The target is a DUF1064 domain-containing protein from Eubacteriales.

Target sequence: MVHMSAKEYREMQGSPKKKKGSKHHNRFVYIYEDGFVAEVKDLTGHGAVVRKYDSKKEYARHKELELLERGGVISDLKWQVPMLINEGFVDGEGKKVRPIYYNADFTYTQDGKEVVEDVKGIDRVTGRPRTTEAFQLKWKLLRGRYPDKIFRIF

Starting binder, the first reference: QDKELLYEIVRIIVKYQAKLEEKAGKDGKNKEEYQEMLQGAEKQFISFIKKFAAAEREEEEQQ

Structure prediction before any mutation:
Amino acid sequence: MVHMSAKEYREMQGSPKKKKGSKHHNRFVYIYEDGFVAEVKDLTGHGAVVRKYDSKKEYARHKELELLERGGVISDLKWQVPMLINEGFVDGEGKKVRPIYYNADFTYTQDGKEVVEDVKGIDRVTGRPRTTEAFQLKWKLLRGRYPDKIFRIF
Amino acid sequence: QDKELLYEIVRIIVKYQAKLEEKAGKDGKNKEEYQEMLQGAEKQFISFIKKFAAAEREEEEQQ
Repeated sequence: MVHMSAKEYREMQGSPKKKKGSKHHNRFVYIYEDGFVAEVKDLTGHGAVVRKYDSKKEYARHKELELLERGGVISDLKWQVPMLINEGFVDGEGKKVRPIYYNADFTYTQDGKEVVEDVKGIDRVTGRPRTTEAFQLKWKLLRGRYPDKIFRIF
Repeated sequence: QDKELLYEIVRIIVKYQAKLEEKAGKDGKNKEEYQEMLQGAEKQFISFIKKFAAAEREEEEQQ
């Protein structure tokens, strides 16, 4: 799936690692206009970047879901779906408060139900999804607002 | 459950496709051959997934 990893790019350049990517950061995956897939931005000869995934896990999951959709197991697959958590309003001081959205990684229909799925890295010590407090709060609010949907952390 | 097995199979398929794509990208001499293998494999994988899903639905309906 990845035609050029960040490691391979650094080896081609002959450069020592740069301070950038920590081994604990998710590496972005870029899809170029010609379909080339790389973990680096600004490659020449492939056109512009047309898609950016937050991690290899998210990219791989998208490919898995596409196979499932083509195989008829799921339908109506969407990627990077904004979902409203709270409407905008004017507060007691007359200040405008913008609406709050959560960008779900994927939504799809399975067995007649809409599924909302988010991809998270795994904490190696606990074996559980690596999540922030902000995510946990938004996830609870989202589940409360859409009680008829199925919510999965992959 | 049976759906979990299907998901594991799909994960393996995606890993297999990734290895073929890596070889196609690095072996310019045989690039077209690897791309034909990728297309053929994908068609077979989708056909398998459809058959698996159909068989699972029939089993559930007979419960």

Every structure, contact, gain, loss and tie described here was computed, and none was measured in a laboratory.

### Variant 1: V10I + E42R + K50R

Three binder positions changed together. V10, on helix 1, packed against the target's E64, L67 and L68. On helix 2, E42 packed on R70 and formed a salt bridge with it, while K50 lay against G71.

The variant is predicted to weaken binding, so the reference stayed as it was. The model gave no trustworthy placement for the new side chains, so their contacts can't be described. One plausible factor is charge: E42R put a positive residue where a negative one had faced the positive R70.

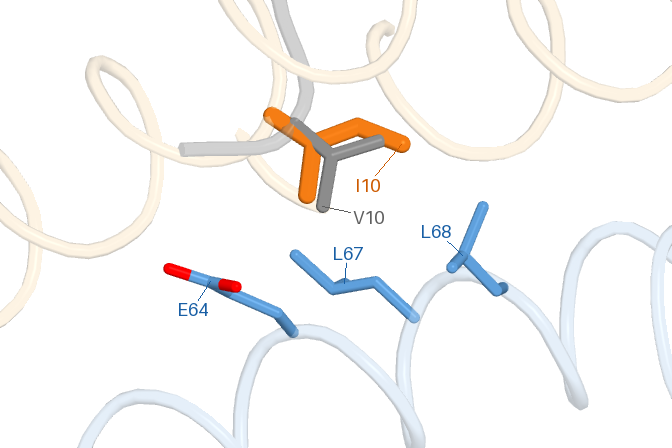
Close-up of V10I laid onto the reference's pose, with the old side chain in gray, the new one in orange and target residues E64, L67 and L68 in blue. Only one of the repeated predictions is pictured each time, with dashes for its possible hydrogen bonds; the text counts only contacts that most of the models share.

### Variant 2: R11L + K26F

Both changes were on helix 1, and both replaced a positive side chain with a nonpolar one. R11 packed against the target's E64, and K26 came only lightly near E8.

This variant ranked far lower than the reference, which was kept. Again no reliable pose emerged. Both original residues sat near acidic target residues, so losing their positive charge may have hurt, though the two changes were not tested apart.

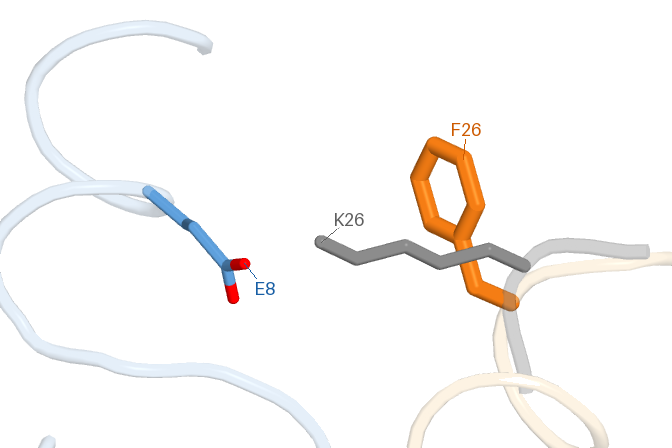
Close-up of K26F laid onto the reference's pose, with target residue E8.

### Variant 3: K3R + K50Y

K3, near the start of helix 1, formed a salt bridge with the target's D111. K50, on helix 2, packed on G71.

Predicted binding was essentially unchanged, and the reference was retained. R3 kept the salt bridge with D111, and Y50 still packed on G71. Elsewhere, the binder's L6 lost its packing on L68 and V73. Arginine and lysine are both positively charged, which probably explains why position 3 tolerated the swap.

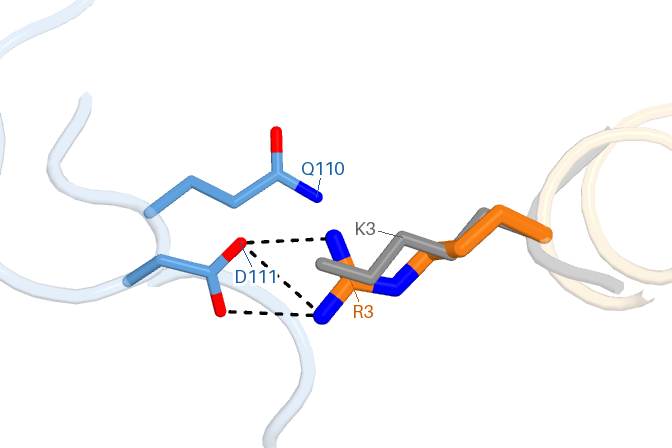
Close-up of K3R, with target residues Q110 and D111.

### Variant 4: K3Q + I46V

This time K3, the salt-bridge partner of D111, became an uncharged glutamine. On helix 2, I46 packed on the target's L67 and R70, and it was shortened to valine.

The prediction was again close to a tie, and the reference did not change. Q3 made only slight contact with Q110 and D111. V46 kept R70 but lost L67, and L6 no longer packed on V73. Such losses would normally be expected to lower the predicted ranking, so the contacts don't explain the flat result.

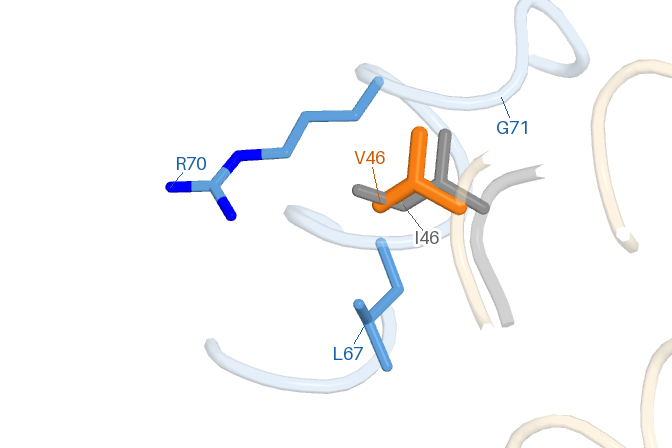
Close-up of I46V, with target residues L67, R70 and G71.

### Variant 5: K3R + Q17M

K3R returned with a different partner. K3 still held its salt bridge with D111 in the reference, while Q17, further along helix 1, only grazed the target's M1 and L67.

The variant is predicted to strengthen binding, and both changes were carried forward into a new reference. R3 preserved the salt bridge, and M17 now packed on M1. A nonpolar side chain probably suits that nonpolar neighbor better than glutamine did. Some packing by L6, V10 and E42 was lost, so the predicted gain did not come from more contacts everywhere.

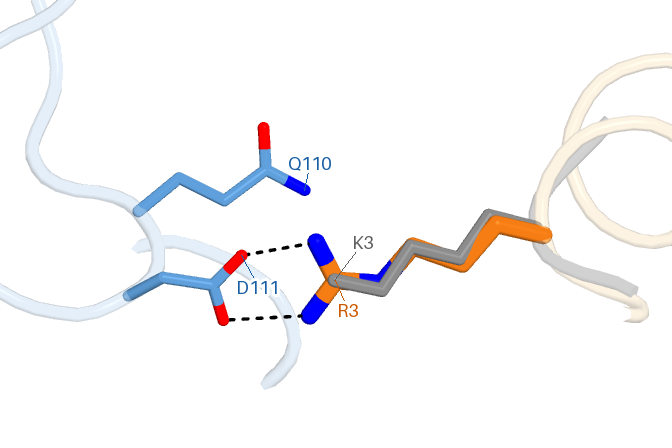
Close-up of K3R, with target residues Q110 and D111.

### Variant 6: V10Y + R57N

V10 now packed on the target's E64, in the middle of helix 1. R57, late in helix 2, had no steady contact with the target.

A large predicted loss followed, and the reference held. No dependable pose was available for either new residue. Tyrosine is much bulkier than valine, so crowding at position 10 is a reasonable suspicion, but R57 was changed at the same time.

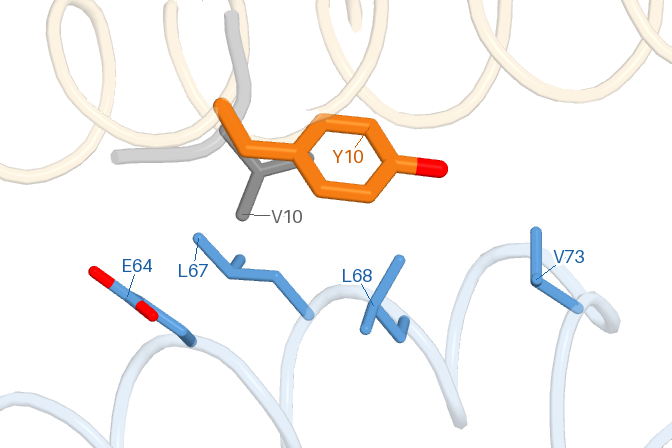
Close-up of V10Y laid onto the reference's pose, with target residues E64, L67, L68 and V73.

### Variant 7: A18M + I46V

A18, on helix 1, packed on the target's M1. I46, on helix 2, packed on L67 and R70.

The pair ranks higher than the reference, and both changes were kept. M18 reached well beyond M1 to pack on Y59, A60 and K63 too. V46 held on to R70 but gave up L67, and the binder's E42 regained its packing on R70. The longer, nonpolar methionine likely helped by covering more of the target.

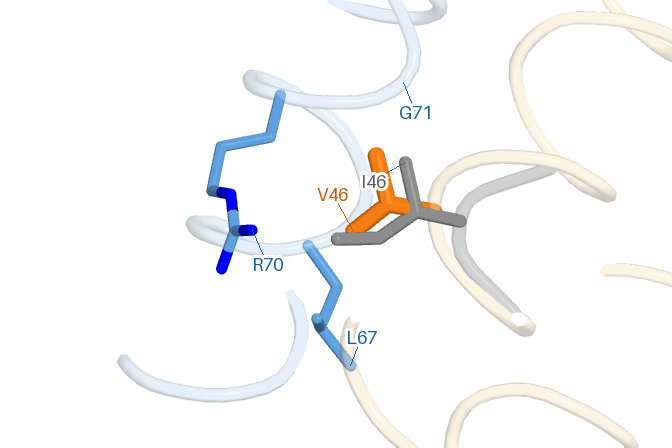
Close-up of I46V, with target residues L67, R70 and G71.

### Variant 8: K15S + Q35M

Neither K15 on helix 1 nor Q35 on helix 2 had a steady contact with the target.

The variant was predicted to bind about as well as the reference, which stayed in place. S15 remained without contacts, and M35 brushed M1 only lightly. With so little altered at the interface, a near tie is unsurprising.

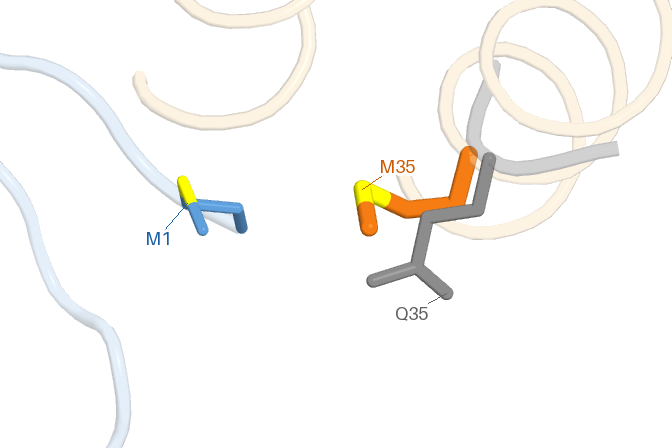
Close-up of Q35M, with target residue M1.

### Variant 9: R3K + R11W + I49T

R3 formed the salt bridge with D111, and R11 lightly touched E64 and F154. On helix 2, I49 packed on the target's L67 and G71.

Binding is predicted to weaken, and the reference was kept. K3 maintained the salt bridge, while W11 made only slight contact with E64. T49 kept G71 but lost L67. M17 gained packing on K63, and K26 lost a salt bridge with the target's E8. Threonine is smaller and more polar than isoleucine, a likely disadvantage beside L67, though the other changes may have contributed.

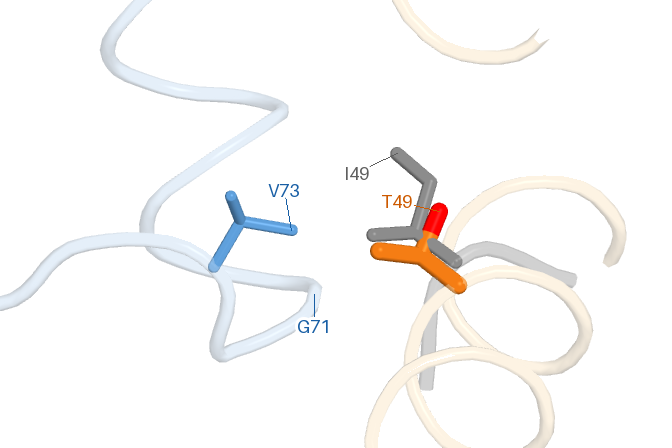
Close-up of I49T, with the old binder laid onto the new pose and target residues G71 and V73.

### Variant 10: L5R + G25A + K43E

L5 on helix 1 and K43 on helix 2 made no steady contact with the target. G25, near the end of helix 1, lightly touched H3.

This set gave a predicted gain, and all three changes joined the reference. None of the new residues had a steady target contact, so the interface doesn't explain the improvement. Alanine generally suits a helix better than glycine, which may be part of it.

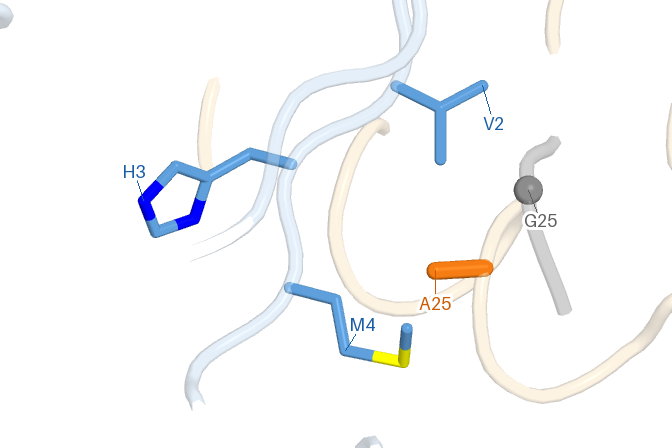
Close-up of G25A, with target residues V2, H3 and M4.

### Variant 11: E42S + A53D

E42 packed on the target's R70 and formed a salt bridge with it. A53, later in helix 2, lightly touched G71, G72 and V73.

The variant ranks lower, so neither change was adopted. S42 replaced the salt bridge with a hydrogen bond to R70, D53 packed on V73, and V10 gained packing on L68. Placing a charged aspartate against nonpolar V73 may have been unfavorable, but the effects of the two changes can't be separated.

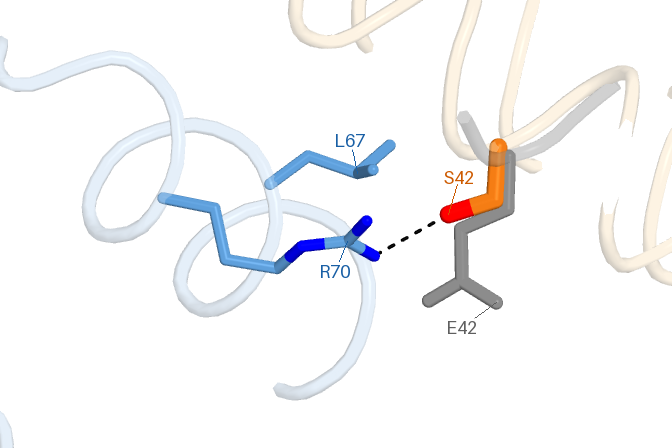
Close-up of E42S, with target residues L67 and R70.

### Variant 12: K31A + L38S

Both changes were on helix 2, at positions with no steady target contact.

Even so, the variant is predicted to strengthen binding, and with both changes it became the reference. A31 and S38 still made no steady contact. The visible difference was nearby, where E43, inherited from an earlier variant, formed a salt bridge with the target's R70. That attraction between opposite charges may account for some of the predicted gain.

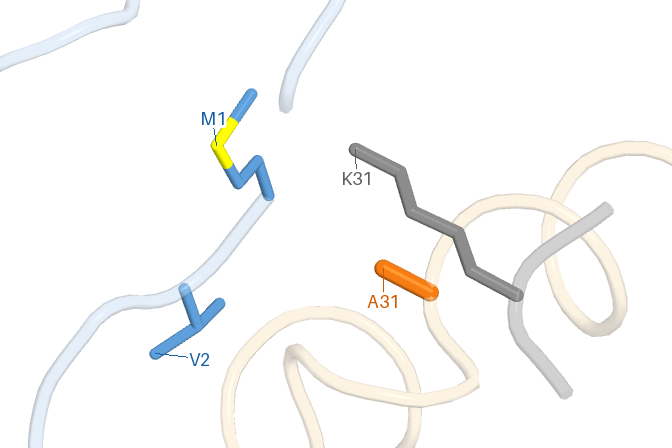
Close-up of K31A, with target residues M1 and V2.

### Variant 13: I9K + Q35M + E42G

I9, on helix 1, had no steady target contact, and Q35 lightly touched F36. E42 packed on L67 and held a salt bridge with R70.

The model predicted a gain, and all three changes were carried forward. K9 stayed free of the target, and M35 touched G35 and V37 lightly. G42 gave up the salt bridge and kept only slight contact with L67. Meanwhile, M18 packed on K63 and V46 on L67. That added packing may have offset the lost charge pair, but no single change can be credited.

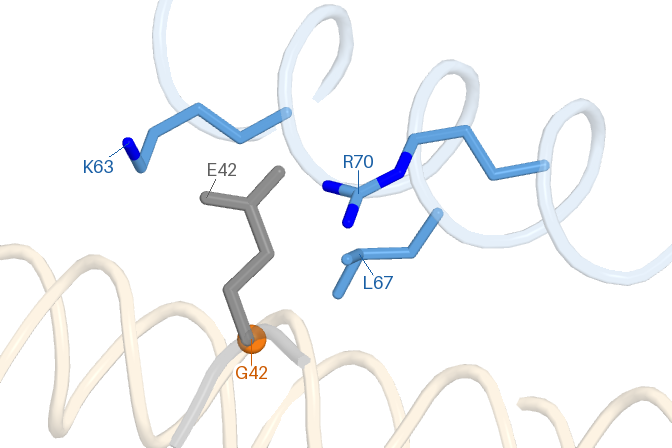
Close-up of E42G, with target residues K63, L67 and R70.

### Variant 14: L6A + A25P

L6, on helix 1, made light contact with the target's L68 and V73. A25, near that helix's end, packed on F36.

The result was a large predicted loss, and the reference was unchanged. A6 touched nothing steadily. P25 still packed on F36, joined by A24, while V46 lost L67. Proline fits poorly within a helix, so it may have disturbed the binder itself, although L6A could also have contributed.

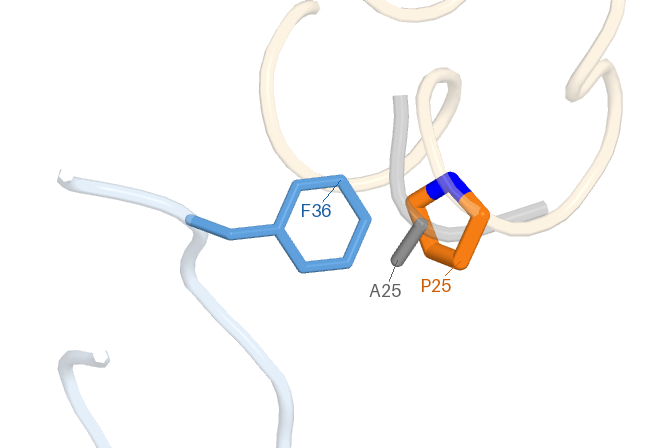
Close-up of A25P, with the old binder laid onto the new pose and target residue F36.

### Variant 15: R3H + M18V + A25Y

R3 formed the salt bridge with D111, M18 packed on K56, Y59, A60 and K63, and A25 packed on F36.

This variant is predicted to weaken binding greatly, and all three changes were dropped. H3 had no steady contact, and V18 kept only Y59. Y25 packed on F36 and A38, but the binder's E21 lost its packing on V37. Valine is shorter than methionine, which probably explains the smaller contact area at position 18. How much each change cost is unresolved.

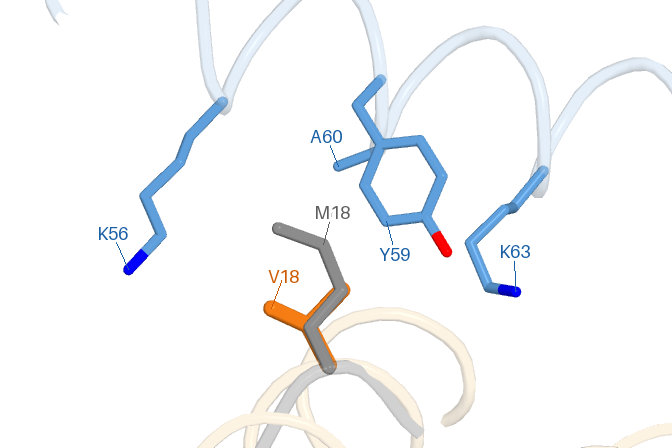
Close-up of M18V, with target residues K56, Y59, A60 and K63.

### Variant 16: R3M + A31E + G42N

R3 again started from its salt bridge with D111. On helix 2, A31 lightly touched F36, and G42 lightly touched L67.

The variant ranks far lower, leaving the reference in place. The pose shifted: M3 only brushed V73, E31 came near the like-charged D34, and N42 lightly touched L67 and R70. M17 and M18 lost K63, and V46 lost L67. Losing one attraction between charges while adding a repulsion is a plausible cause.

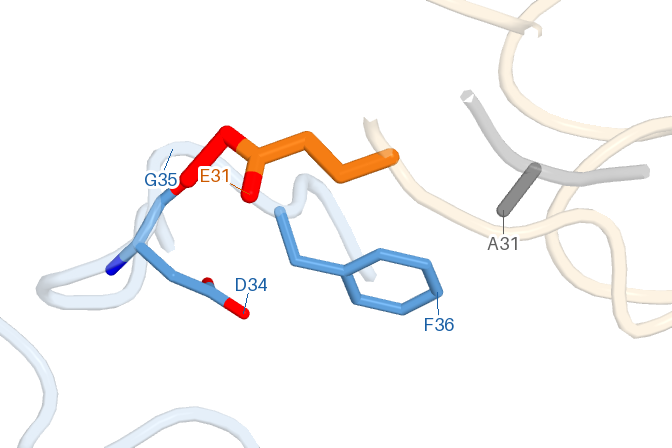
Close-up of A31E, with the old binder laid onto the new pose and target residues D34, G35 and F36.

### Variant 17: V14Q + M17E

These nearby helix 1 residues both met the target. V14 packed on A60, K63 and E64, and M17 packed on K63.

Binding is predicted to weaken greatly, so the reference remained. No credible pose was obtained. Polar glutamine probably suits the packed spot beside A60 less well than valine, but M17E was not tested separately.

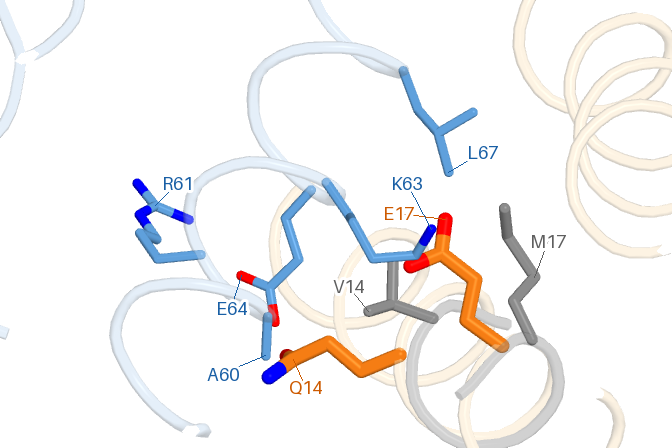
Close-up of V14Q and M17E laid onto the reference's pose, with target residues A60, R61, K63, E64 and L67.

### Variant 18: L6D + K50E

L6 made light contact with L68 and V73, and K50 packed on G71.

The pair brought a predicted loss and was not adopted. D6 had no steady contact, while E50 still packed on G71. The pose shifted, with V10 gaining L67 and L68, F45 gaining L67, and I49 losing L67. A charged aspartate is a poor match for the nonpolar L68 and V73, which may have outweighed the new packing.

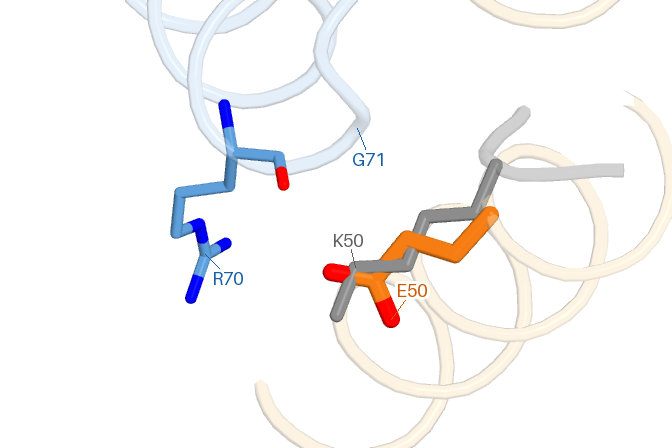
Close-up of K50E, with target residues R70 and G71.

### Variant 19: R3K + I49T + A53V

R3 held its salt bridge with D111. I49 packed on L67, L68 and G71, and A53 lightly touched G71, G72 and V73.

This variant is predicted to bind less well, and the reference stood. K3 kept the salt bridge and V53 the same light contacts, but T49 retained only G71. Y7 gained V73, while V10 and F45 gained L67. Threonine's smaller nonpolar surface again offers a likely reason.

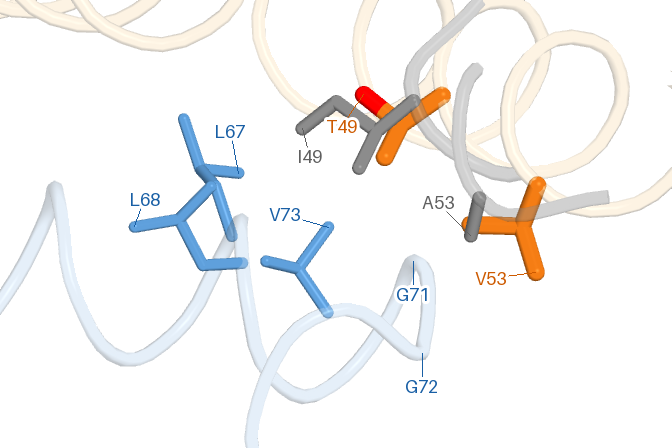
Close-up of I49T and A53V, with target residues L67, L68, G71, G72 and V73.

### The overall best

The best design was the reference set by variant 13, with a large predicted gain over the starting binder.

Final binder: QDRERLYEKVRIIVKYMMKLEEKAAKDGKNAEEYMEMSQGAGEQFVSFIKKFAAAEREEEEQQ

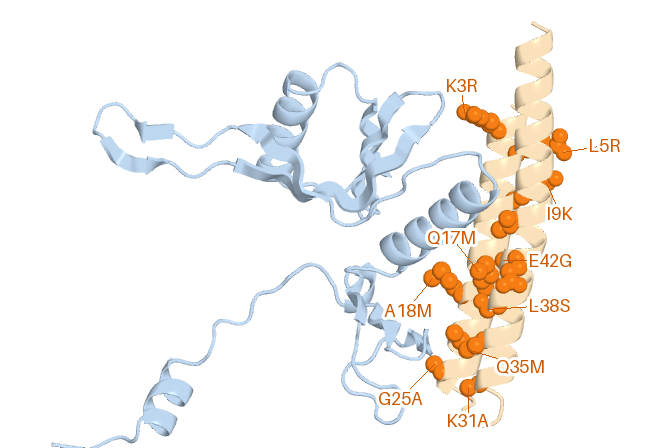
The whole final complex, with the target in pale blue, the binder in pale orange and the side chains that differ from the start as orange spheres.

### What this target wants from a binder

The predictions favor two helices that pack nonpolar side chains against the target's helical surface, supported by charged residues that pair with opposite charges. On helix 1, valine is favored at positions 10 and 14, and methionine at 17 and 18, where the pair covers Y59, A60 and K63. Larger residues at 10 and a polar one at 14 appeared only in lower-ranked variants.

On helix 2, isoleucine at 49 looks valuable: both variants with threonine there lost contact with L67 and ranked lower. Valine at 46 is acceptable.

Charge should complement the target. Arginine or lysine at 3 can pair with D111, though the neutral result for K3Q warns against treating that bridge as essential. A positive residue at 11, near E64, also seems worth keeping. E21 and E22 form salt bridges with K63 and K56 in the final model, but neither was tested.

The predictions advise against proline or tyrosine at 25, alanine or aspartate at 6, and a negative charge at 31 near D34. Each of these came with other changes, so the evidence is only suggestive. Position 42 is less clear: glycine appeared in a higher-ranked variant, while arginine, serine and asparagine appeared in lower-ranked ones.